The target is the LPS-assembly lipoprotein LptE from Alteromonadaceae.

Target sequence: MKAILLLLMLALNGCGFKLRSAQVLPEGFSQIYVMAGQDYSPLKRTLQEYLTLYQIPFVLSEPTQMQEQTIAIYLQPDSLDRRLLSLFSTGQVAEYELVLTIRFQVIFPGKEAQSFEFDVTREYQDDPDAILAKSRELDLVLSELRRQAVDRLVRMLPSIENQTS

Starting binder sequence: SLMEEIKREAERALREELRRLDLQIVGVVRDDDRRVVVYLYDERTDEQEVMPKDNRRRLGRASIPEIIRALRRFLREIRRRR

Predicted starting complex, target first:
Amino acid sequence: MKAILLLLMLALNGCGFKLRSAQVLPEGFSQIYVMAGQDYSPLKRTLQEYLTLYQIPFVLSEPTQMQEQTIAIYLQPDSLDRRLLSLFSTGQVAEYELVLTIRFQVIFPGKEAQSFEFDVTREYQDDPDAILAKSRELDLVLSELRRQAVDRLVRMLPSIENQTS
Amino acid sequence: SLMEEIKREAERALREELRRLDLQIVGVVRDDDRRVVVYLYDERTDEQEVMPKDNRRRLGRASIPEIIRALRRFLREIRRRR
């Protein structure tokens, strides 16, 4: 009796939330809950914008109980570093690499949190003639890096779930 | 944690190979059977690689050096496919 009821509950949740894009959640999971360790999180905002764009269902507040169809993602604060990439023969820096490090946990119902960390990078040259535009350029690059990061994160989810078998 | 230690040690030991292949180790986890699984990201194809590919070949009670040796073999197999 209880096993049959559980199967019916799973079947009811699978029809309305299937993904229509290359971004495929495993069958039986129909929504994402995004958490961040900070009140202000540009990464969380970027991820939620991504989910909206690709019509991937997500919830805005913590469910009162963990639902079997919900994948929880906990985002830690990202960090930005610069890495020297090349020098001129004079020893002056020619190119920098911006390195955005993303740290997060993925939590499937009834399973321990799994931790992941990766870098997304972009090269740039420091242009002293564009000092006034430098802050705006950095903001654009960070926005682009965050979009790359959330795309990679979402595309990883099917692979991560598959390994629990 | 042990999983983070394995990731750091593998990144150190395999830095040249990972850089040459444009791969990143993105996570090391232990599954429900206490087997070690390593996730890699392939920057060239924008796809993931998972070691081991075959669930029957998972690394059960492997030491860190054993995991790194298995990873090195896995990276060589990726290199041959390209």
């Amino acid at each position: 009796m209880k096993a049959i009821l559980l199967l019916l509950m799973l079947a009811l949740n699978g029809c309305g939330f299937k993904l229509r894009s290359a971004q495929v959640l495993p069958e039986g999971f129909s929504q994402i809950y995004v958490m961040a360790g900070q009140d202000y999180s540009p990464l969380k905002r970027t991820l939620q914008e991504y989910l909206t764009l690709y019509q991937i269902p997500f919830v805005l507040s913590e469910p009162t109980q963990m639902q079997e169809q919900t994948i929880a993602i906990y985002l830690q604060p990202d960090s930005l570093d610069r890495r020297l990439l090349s020098l001129f023969s004079t020893g002056q820096v020619a190119e920098y690499e911006l390195v955005l490090t993303i740290r997060f946990q993925v939590i499937f119902p009834g399973k321990e949190a799994q931790s992941f960390e990766f870098d997304v990078t972009r090269e740039y040259q420091d242009d002293p003639d564009a000092i006034l535009a430098k802050s705006r350029e950095l903001d654009l690059v960070l926005s682009e890096l965050r979009r790359q990061a959330v795309d990679r994160l979402v595309r990883m989810l099917p692979s991560i779930e598959n390994q629990t078998s | 944690s042990l999983m983070e230690e394995i990731k750091r040690e593998a990144e150190r030991a395999l830095r040249e190979e990972l850089r040459r292949l444009d791969l990143q180790i993105v996570g090391v986890v232990r599954d429900d059977d206490r087997r070690v699984v390593v996730y890699l990201y392939d920057e060239r194809t924008d796809e993931q690689e998972v070691m081991p590919k075959d669930n029957r070949r998972r690394l059960g009670r492997a030491s860190i050096p054993e995991i790194i040796r298995a990873l090195r073999r896995f990276l060589r197999e990726i290199r041959r496919r390209r």

Every structure and binding outcome here is a computed prediction, and none has been measured in an experiment.

Trial 1. True or false: a binder carrying p.Lys7Asn and p.Tyr39Val would be predicted to outperform the baseline, here the starting design.

Prediction: False, it would fall far short. The binder's Tyr39, on its second strand, lies against target Phe116, Ile160 and Gln163, while Lys7, in its first helix, only grazes target Glu117. The variant has no reliable docked arrangement. Valine probably cannot cover the surface that the ring covers, though the two substitutions are not separated.

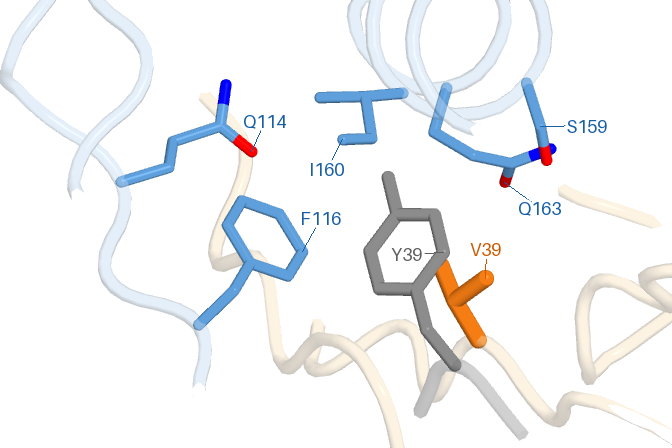
p.Tyr39Val overlaid on the baseline pose near Phe116, Ile160 and Gln163, with the old side chain gray, the new one orange and target residues blue. Dashes in these pictures mark polar contacts in a single prediction; the discussion ignores those that don't recur across predictions.

Trial 2. What does p.Asp54Arg do to predicted affinity for the target?

Prediction: It lowers it sharply. Asp54, on the binder's third strand, has no consistent contact with the target, yet with arginine the complex can no longer be placed with confidence. The contacts do not explain this, although reversing a charge might disturb the binder itself.

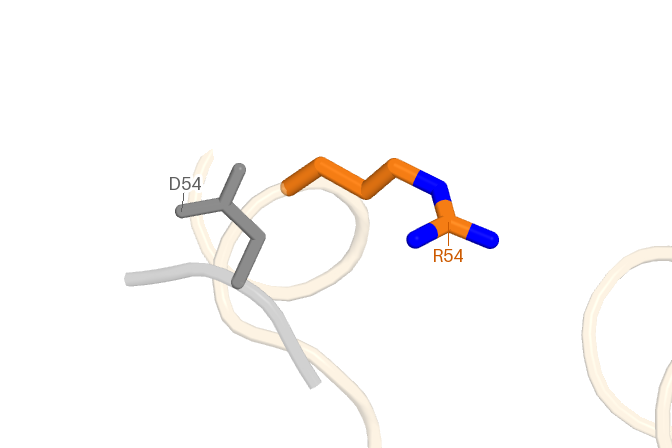
p.Asp54Arg overlaid on the baseline pose, with no target residue near enough to draw.

Trial 3. How does p.Val50Ala alter the modelled interaction between binder and target?

Prediction: The interaction is greatly diminished. Val50, on the binder's third strand, rests against target Gln163, and the alanine variant finds no dependable binding position. Alanine offers less packing surface and favors strands less than valine does, so either could contribute.

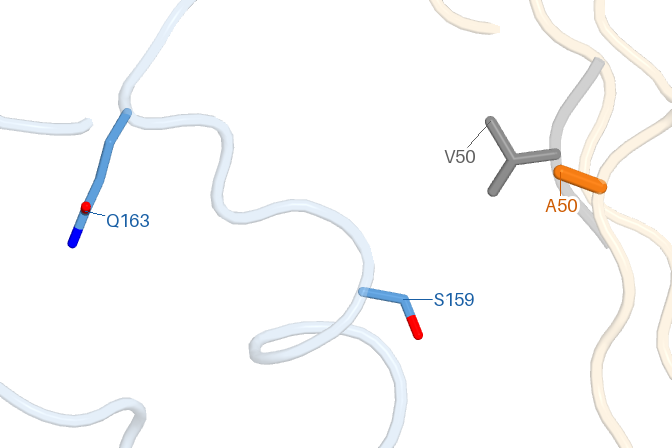
p.Val50Ala beside target Ser159 and Gln163.

Trial 4. Is the variant with p.Val29Thr and p.Asp46Asn expected to be a stronger binder?

Prediction: Yes, much stronger. On the binder's first strand, Val29 touches target Gln114. Threonine has a similar shape but carries a hydroxyl, and it hydrogen-bonds to Gln114 while packing against both that residue and Phe116.

On the third strand, binder Asp46 has a salt bridge and a backbone hydrogen bond to target Arg155, but sits near the like charge of target Asp151. Neutral Asn46 removes that repulsion and only brushes Arg155. Either substitution could drive the gain, and both enter the baseline.

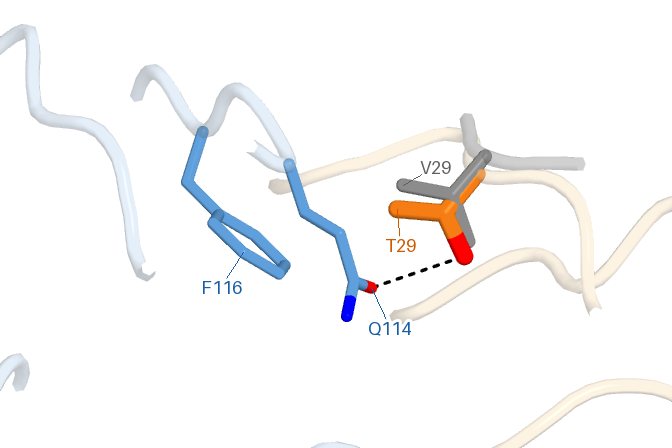
p.Val29Thr beside target Gln114 and Phe116.

Trial 5. What is the likely effect of p.Leu23Val?

Prediction: Likely a gain in binding, and the substitution is kept. Neither residue at this position on the binder's first strand keeps up a target contact. Elsewhere, binder Arg58 gains a hydrogen bond to target Gln163, and binder Gln24 leaves target Phe118. The benefit seems indirect, perhaps because valine's branched side chain suits a strand.

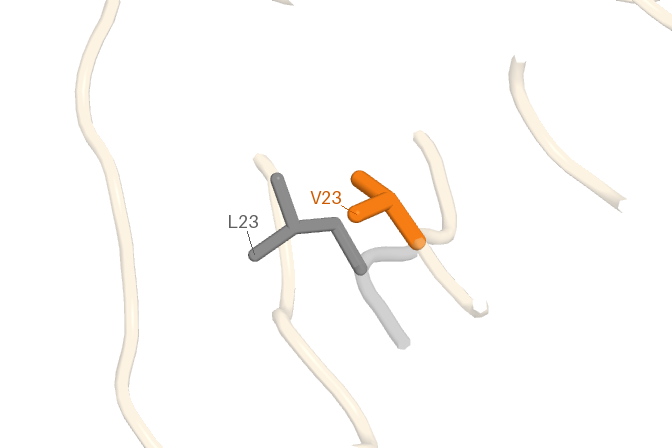
p.Leu23Val, with no target residue within drawing range.

Trial 6. True or false: combining p.Tyr39Ser and p.Tyr41Gln would beat the baseline in predicted binding.

Prediction: False, it would do far worse. Both tyrosines project from the binder's second strand, Tyr39 onto target Phe116, Ile160 and Gln163, and Tyr41 onto target Arg152. With smaller polar residues in their place, no convincing complex emerges. The loss of broad aromatic surfaces is a plausible cause, but the share of each is unknown.

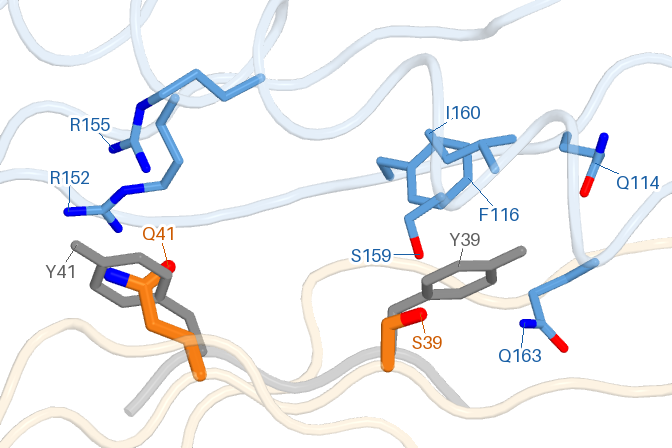
p.Tyr39Ser and p.Tyr41Gln overlaid on the baseline pose near target Phe116, Arg152, Ile160 and Gln163.

Trial 7. What does p.Val26Arg do to computed affinity?

Prediction: It lowers it greatly. The binder's Val26 pairs its first-strand backbone with that of target Glu117 and nestles against target Phe116, Phe118 and Met156. The arginine variant has no trustworthy pose. A long, charged side chain is probably a poor match for this hydrophobic patch, and may disrupt the strand pairing too.

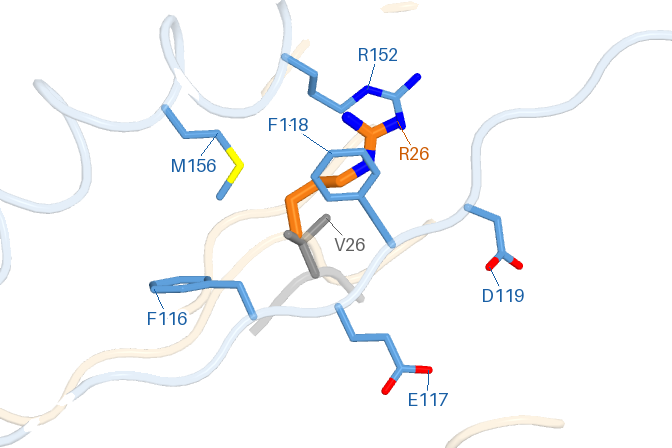
p.Val26Arg overlaid on the baseline pose near target Phe116, Glu117, Phe118 and Met156.

Trial 8. How does p.Tyr41Glu alter the predicted interaction?

Prediction: The interaction is severely diminished. Binder Tyr41 lies against target Arg152, so glutamate might seem a natural partner, but the variant does not dock with any certainty. This suggests that the position needs a large ring to pack against the arginine, and that an opposite charge is no substitute.

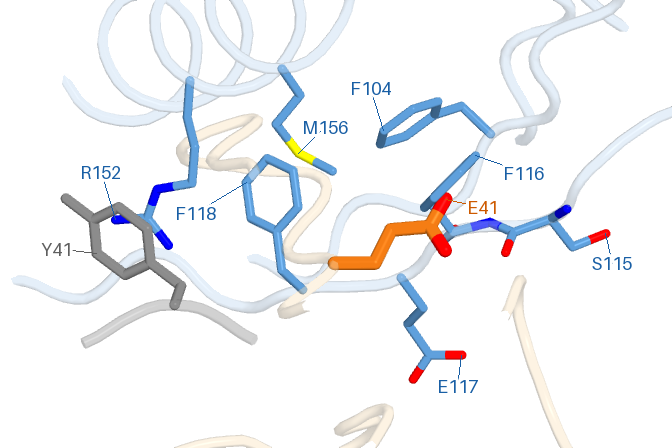
p.Tyr41Glu overlaid on the baseline pose near target Phe118, Arg152 and Met156.

Trial 9. Is the variant with p.Ile25Val and p.Val50Ile modelled as a stronger binder?

Prediction: No, it is a much weaker one. Binder position 25, on the first strand, skims target Glu117 with either residue. Ile50 meets target Ser159, whereas Val50 met Gln163.

Other contacts move too. Binder Thr29 leaves target Phe116, binder Val37 leaves target Gln163, and binder Asp32 trades its salt bridge with target Lys111 for contacts with Gln163 and Thr164. The binder appears to sit differently, though neither substitution can be singled out.

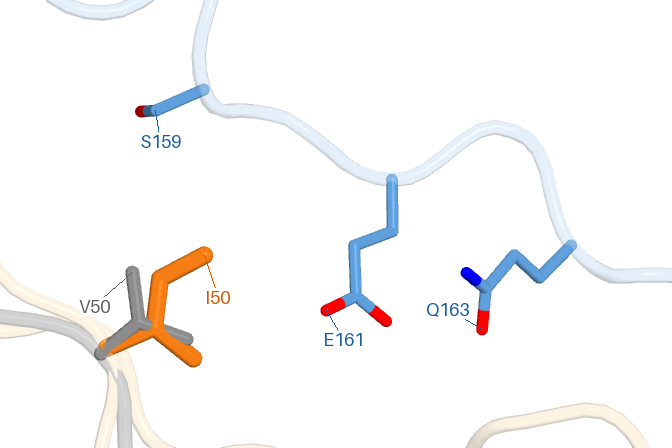
p.Val50Ile beside target Ser159, Glu161 and Gln163.

Trial 10. What is the likely effect of p.Tyr41Trp together with p.Pro52Val?

Prediction: Likely a gain in binding, and both join the baseline. Where binder Tyr41 reaches only target Arg152, Trp41 spreads across Arg152, Arg155 and Met156. Its larger ring plausibly suits the methionine and the long arginine side chains. On the binder's third strand, Pro52 has no lasting target contact and Val52 just reaches Gln163, so valine may instead help by regularizing the strand.

The pair comes out ahead even though binder Asp32 loses its salt bridge to target Lys111, and binder Val50 and Arg58 lose touch with target Gln163. Neither substitution is tested alone.

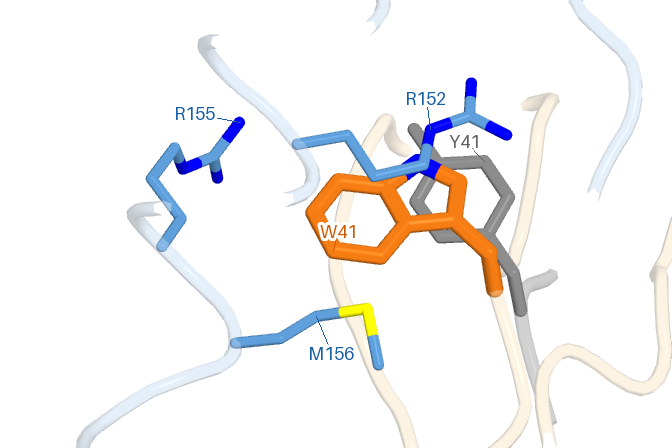
p.Tyr41Trp beside target Arg152, Arg155 and Met156.

Trial 11. True or false: p.Val37Ile with p.Val52Tyr would outperform the baseline in predicted binding.

Prediction: False, the two would roughly tie, so the baseline stands. Binder Val37, on the second strand, packs against target Gln163, which Val52 scarcely touches. Both replacements contact target Glu161 instead, and Tyr52 hydrogen-bonds to it. One set of contacts seems simply to replace another.

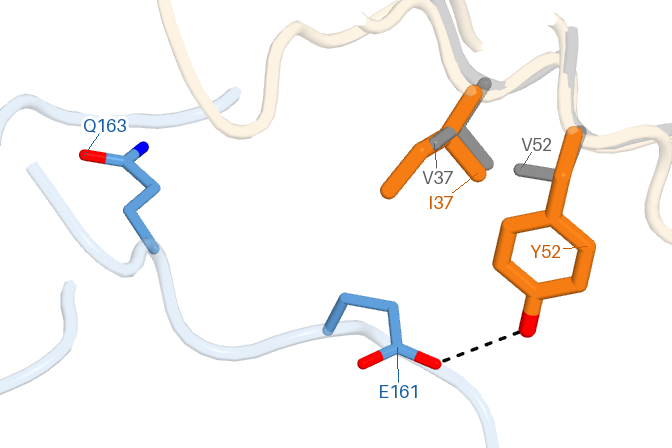
p.Val52Tyr and p.Val37Ile beside target Glu161 and Gln163.

Trial 12. What do p.Asp31Glu and p.Tyr39Ala together do to expected affinity?

Prediction: They lower it steeply. Asp31, on the binder's first strand, hydrogen-bonds to target Ser165, including its backbone. Binder Tyr39 now covers target Phe116, Ser159, Ile160 and Gln163. The variant yields no credible binding mode. Every variant that shrinks Tyr39 has fared this way, which points to the ring, although each carries a second substitution.

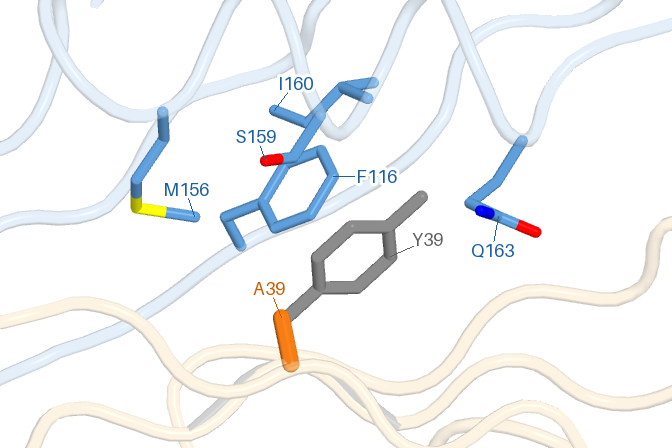
p.Tyr39Ala overlaid on the baseline pose near target Phe116, Ser159, Ile160 and Gln163.

Trial 13. How does p.Glu47Phe alter the computed interaction?

Prediction: The interaction is greatly diminished. Glu47, on the binder's third strand, forms a salt bridge with target Arg155, and with phenylalanine the binder's placement becomes uncertain. A ring cannot supply that charge pairing, which may be why an aromatic residue suits position 41 but not this one.

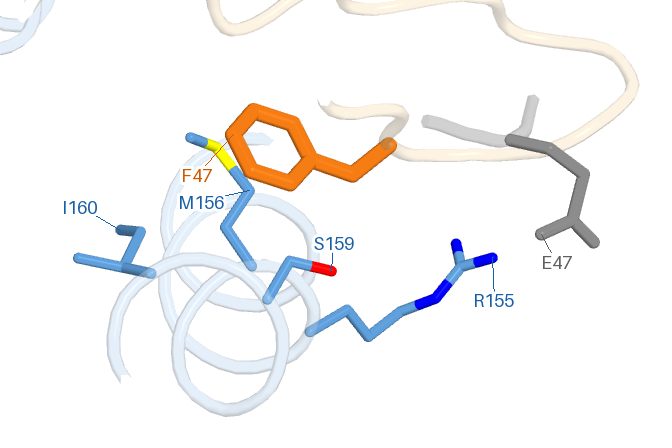
p.Glu47Phe overlaid on the baseline pose near target Arg155, Met156 and Ser159.

Trial 14. Is the p.Asp31Ile variant predicted to be a stronger binder?

Prediction: No, it binds about as well, and it is not kept. Binder Ile31 gives up the aspartate's hydrogen bonds to target Ser165 and only grazes target Gln163, against which binder Val50 packs again. Those bonds to the end of the target chain appear dispensable. That also makes Tyr39 the likelier source of the loss in trial 12.

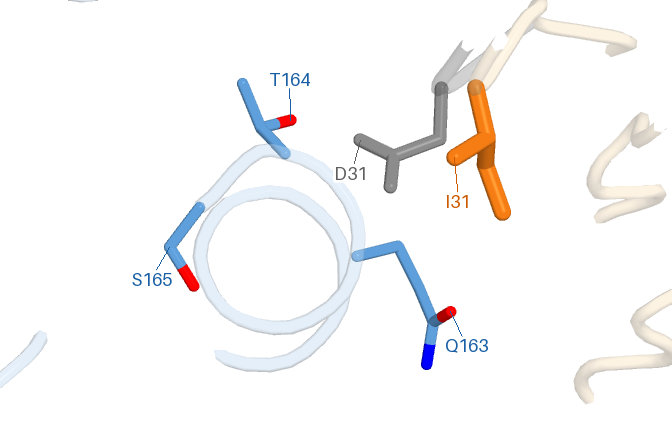
p.Asp31Ile beside target Gln163, Thr164 and Ser165.

Trial 15. What is the likely effect of p.Lys7Asp with p.Val26Gln?

Prediction: Likely a large loss in binding. Binder Asp7 lacks even the lysine's slight contact with target Glu117. Binder Gln26 keeps the backbone bond to Glu117 and still touches target Phe118 and Met156, but no longer Phe116.

Binder Trp41 also comes away from target Arg155 and Met156, and Glu43, in a binder loop, loses its salt bridge to target Arg152. New contacts from binder Gln24, Arg35 and Val50 do not make up for this. As with arginine, a long polar residue at position 26 probably fits the hydrophobic patch badly, though Asp7 may contribute.

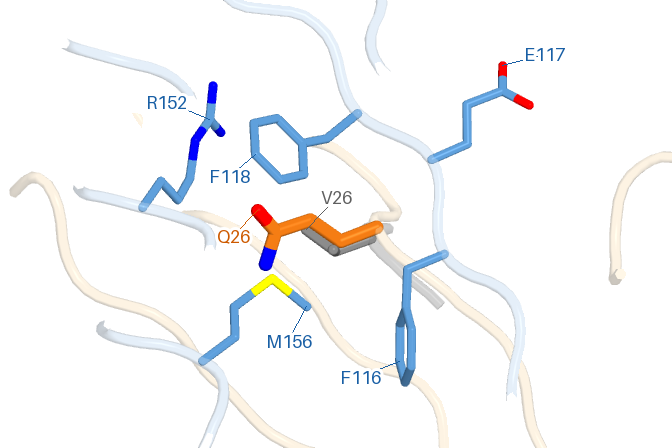
p.Val26Gln beside target Phe116, Glu117, Phe118 and Met156.

Trial 16. True or false: p.Gln24Trp with p.Thr29Asn would surpass the baseline in predicted binding.

Prediction: False, it would lag far behind. Gln24, on the binder's first strand, packs against target Asp119 and hydrogen-bonds to its backbone, whereas Trp24 holds no regular contact. Binder Asn29 stays on target Gln114 and bonds to the backbone of Ser115, but loses the threonine's contact with Phe116. Binder Tyr39 gains a hydrogen bond to Gln114. The lost contacts along the target strand may outweigh the new bonds, but the two substitutions cannot be separated.

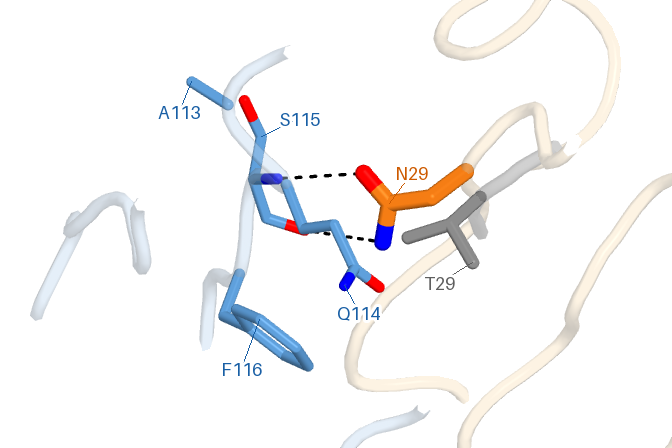
p.Thr29Asn beside target Gln114, Ser115 and Phe116.

The best design overall is the one from trial 10, carrying p.Leu23Val, p.Val29Thr, p.Tyr41Trp, p.Asp46Asn and p.Pro52Val. It is predicted to bind far better than the starting design, with a confidently modelled interface.

Final binder sequence: SLMEEIKREAERALREELRRLDVQIVGVTRDDDRRVVVYLWDERTNEQEVMVKDNRRRLGRASIPEIIRALRRFLREIRRRR

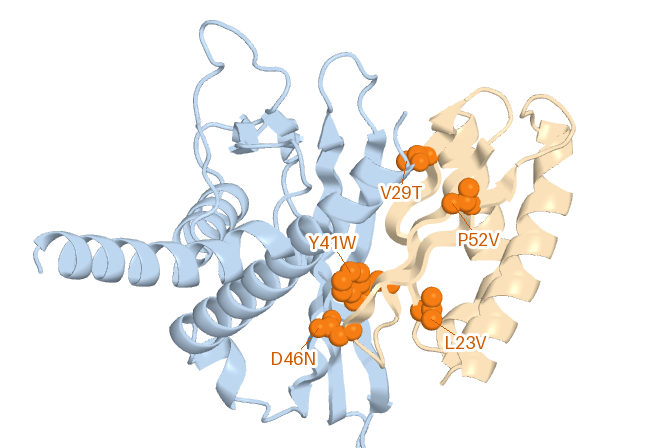
The whole final complex, with the target pale blue, the binder pale orange and side chains that differ from the start as orange spheres.

What, then, does this target want? The predictions favor a binder strand running along target residues 114 to 119. On it, a compact hydrophobic Val26 meets Phe116, Phe118 and Met156, flanked by Gln24 bonding to Asp119 and Thr29 packing against Gln114 and Phe116. They also favor large aromatics on the binder's second strand, with Tyr39 over target Phe116 and Ile160, and Trp41 across target Arg152, Arg155 and Met156.

Around these, the favored binder has acidic Glu43 and Glu47 paired with the two target arginines, and a neutral residue at position 46, near target Asp151. Binder positions 31, 37 and 52 appear more tolerant.

The predictions argue against long polar or charged residues at binder position 26, against giving up the rings at 39 and 41, and against removing the charge at 47. They also favor leaving binder Val50 and Asp54 alone, even though neither holds a steady target contact in the final design.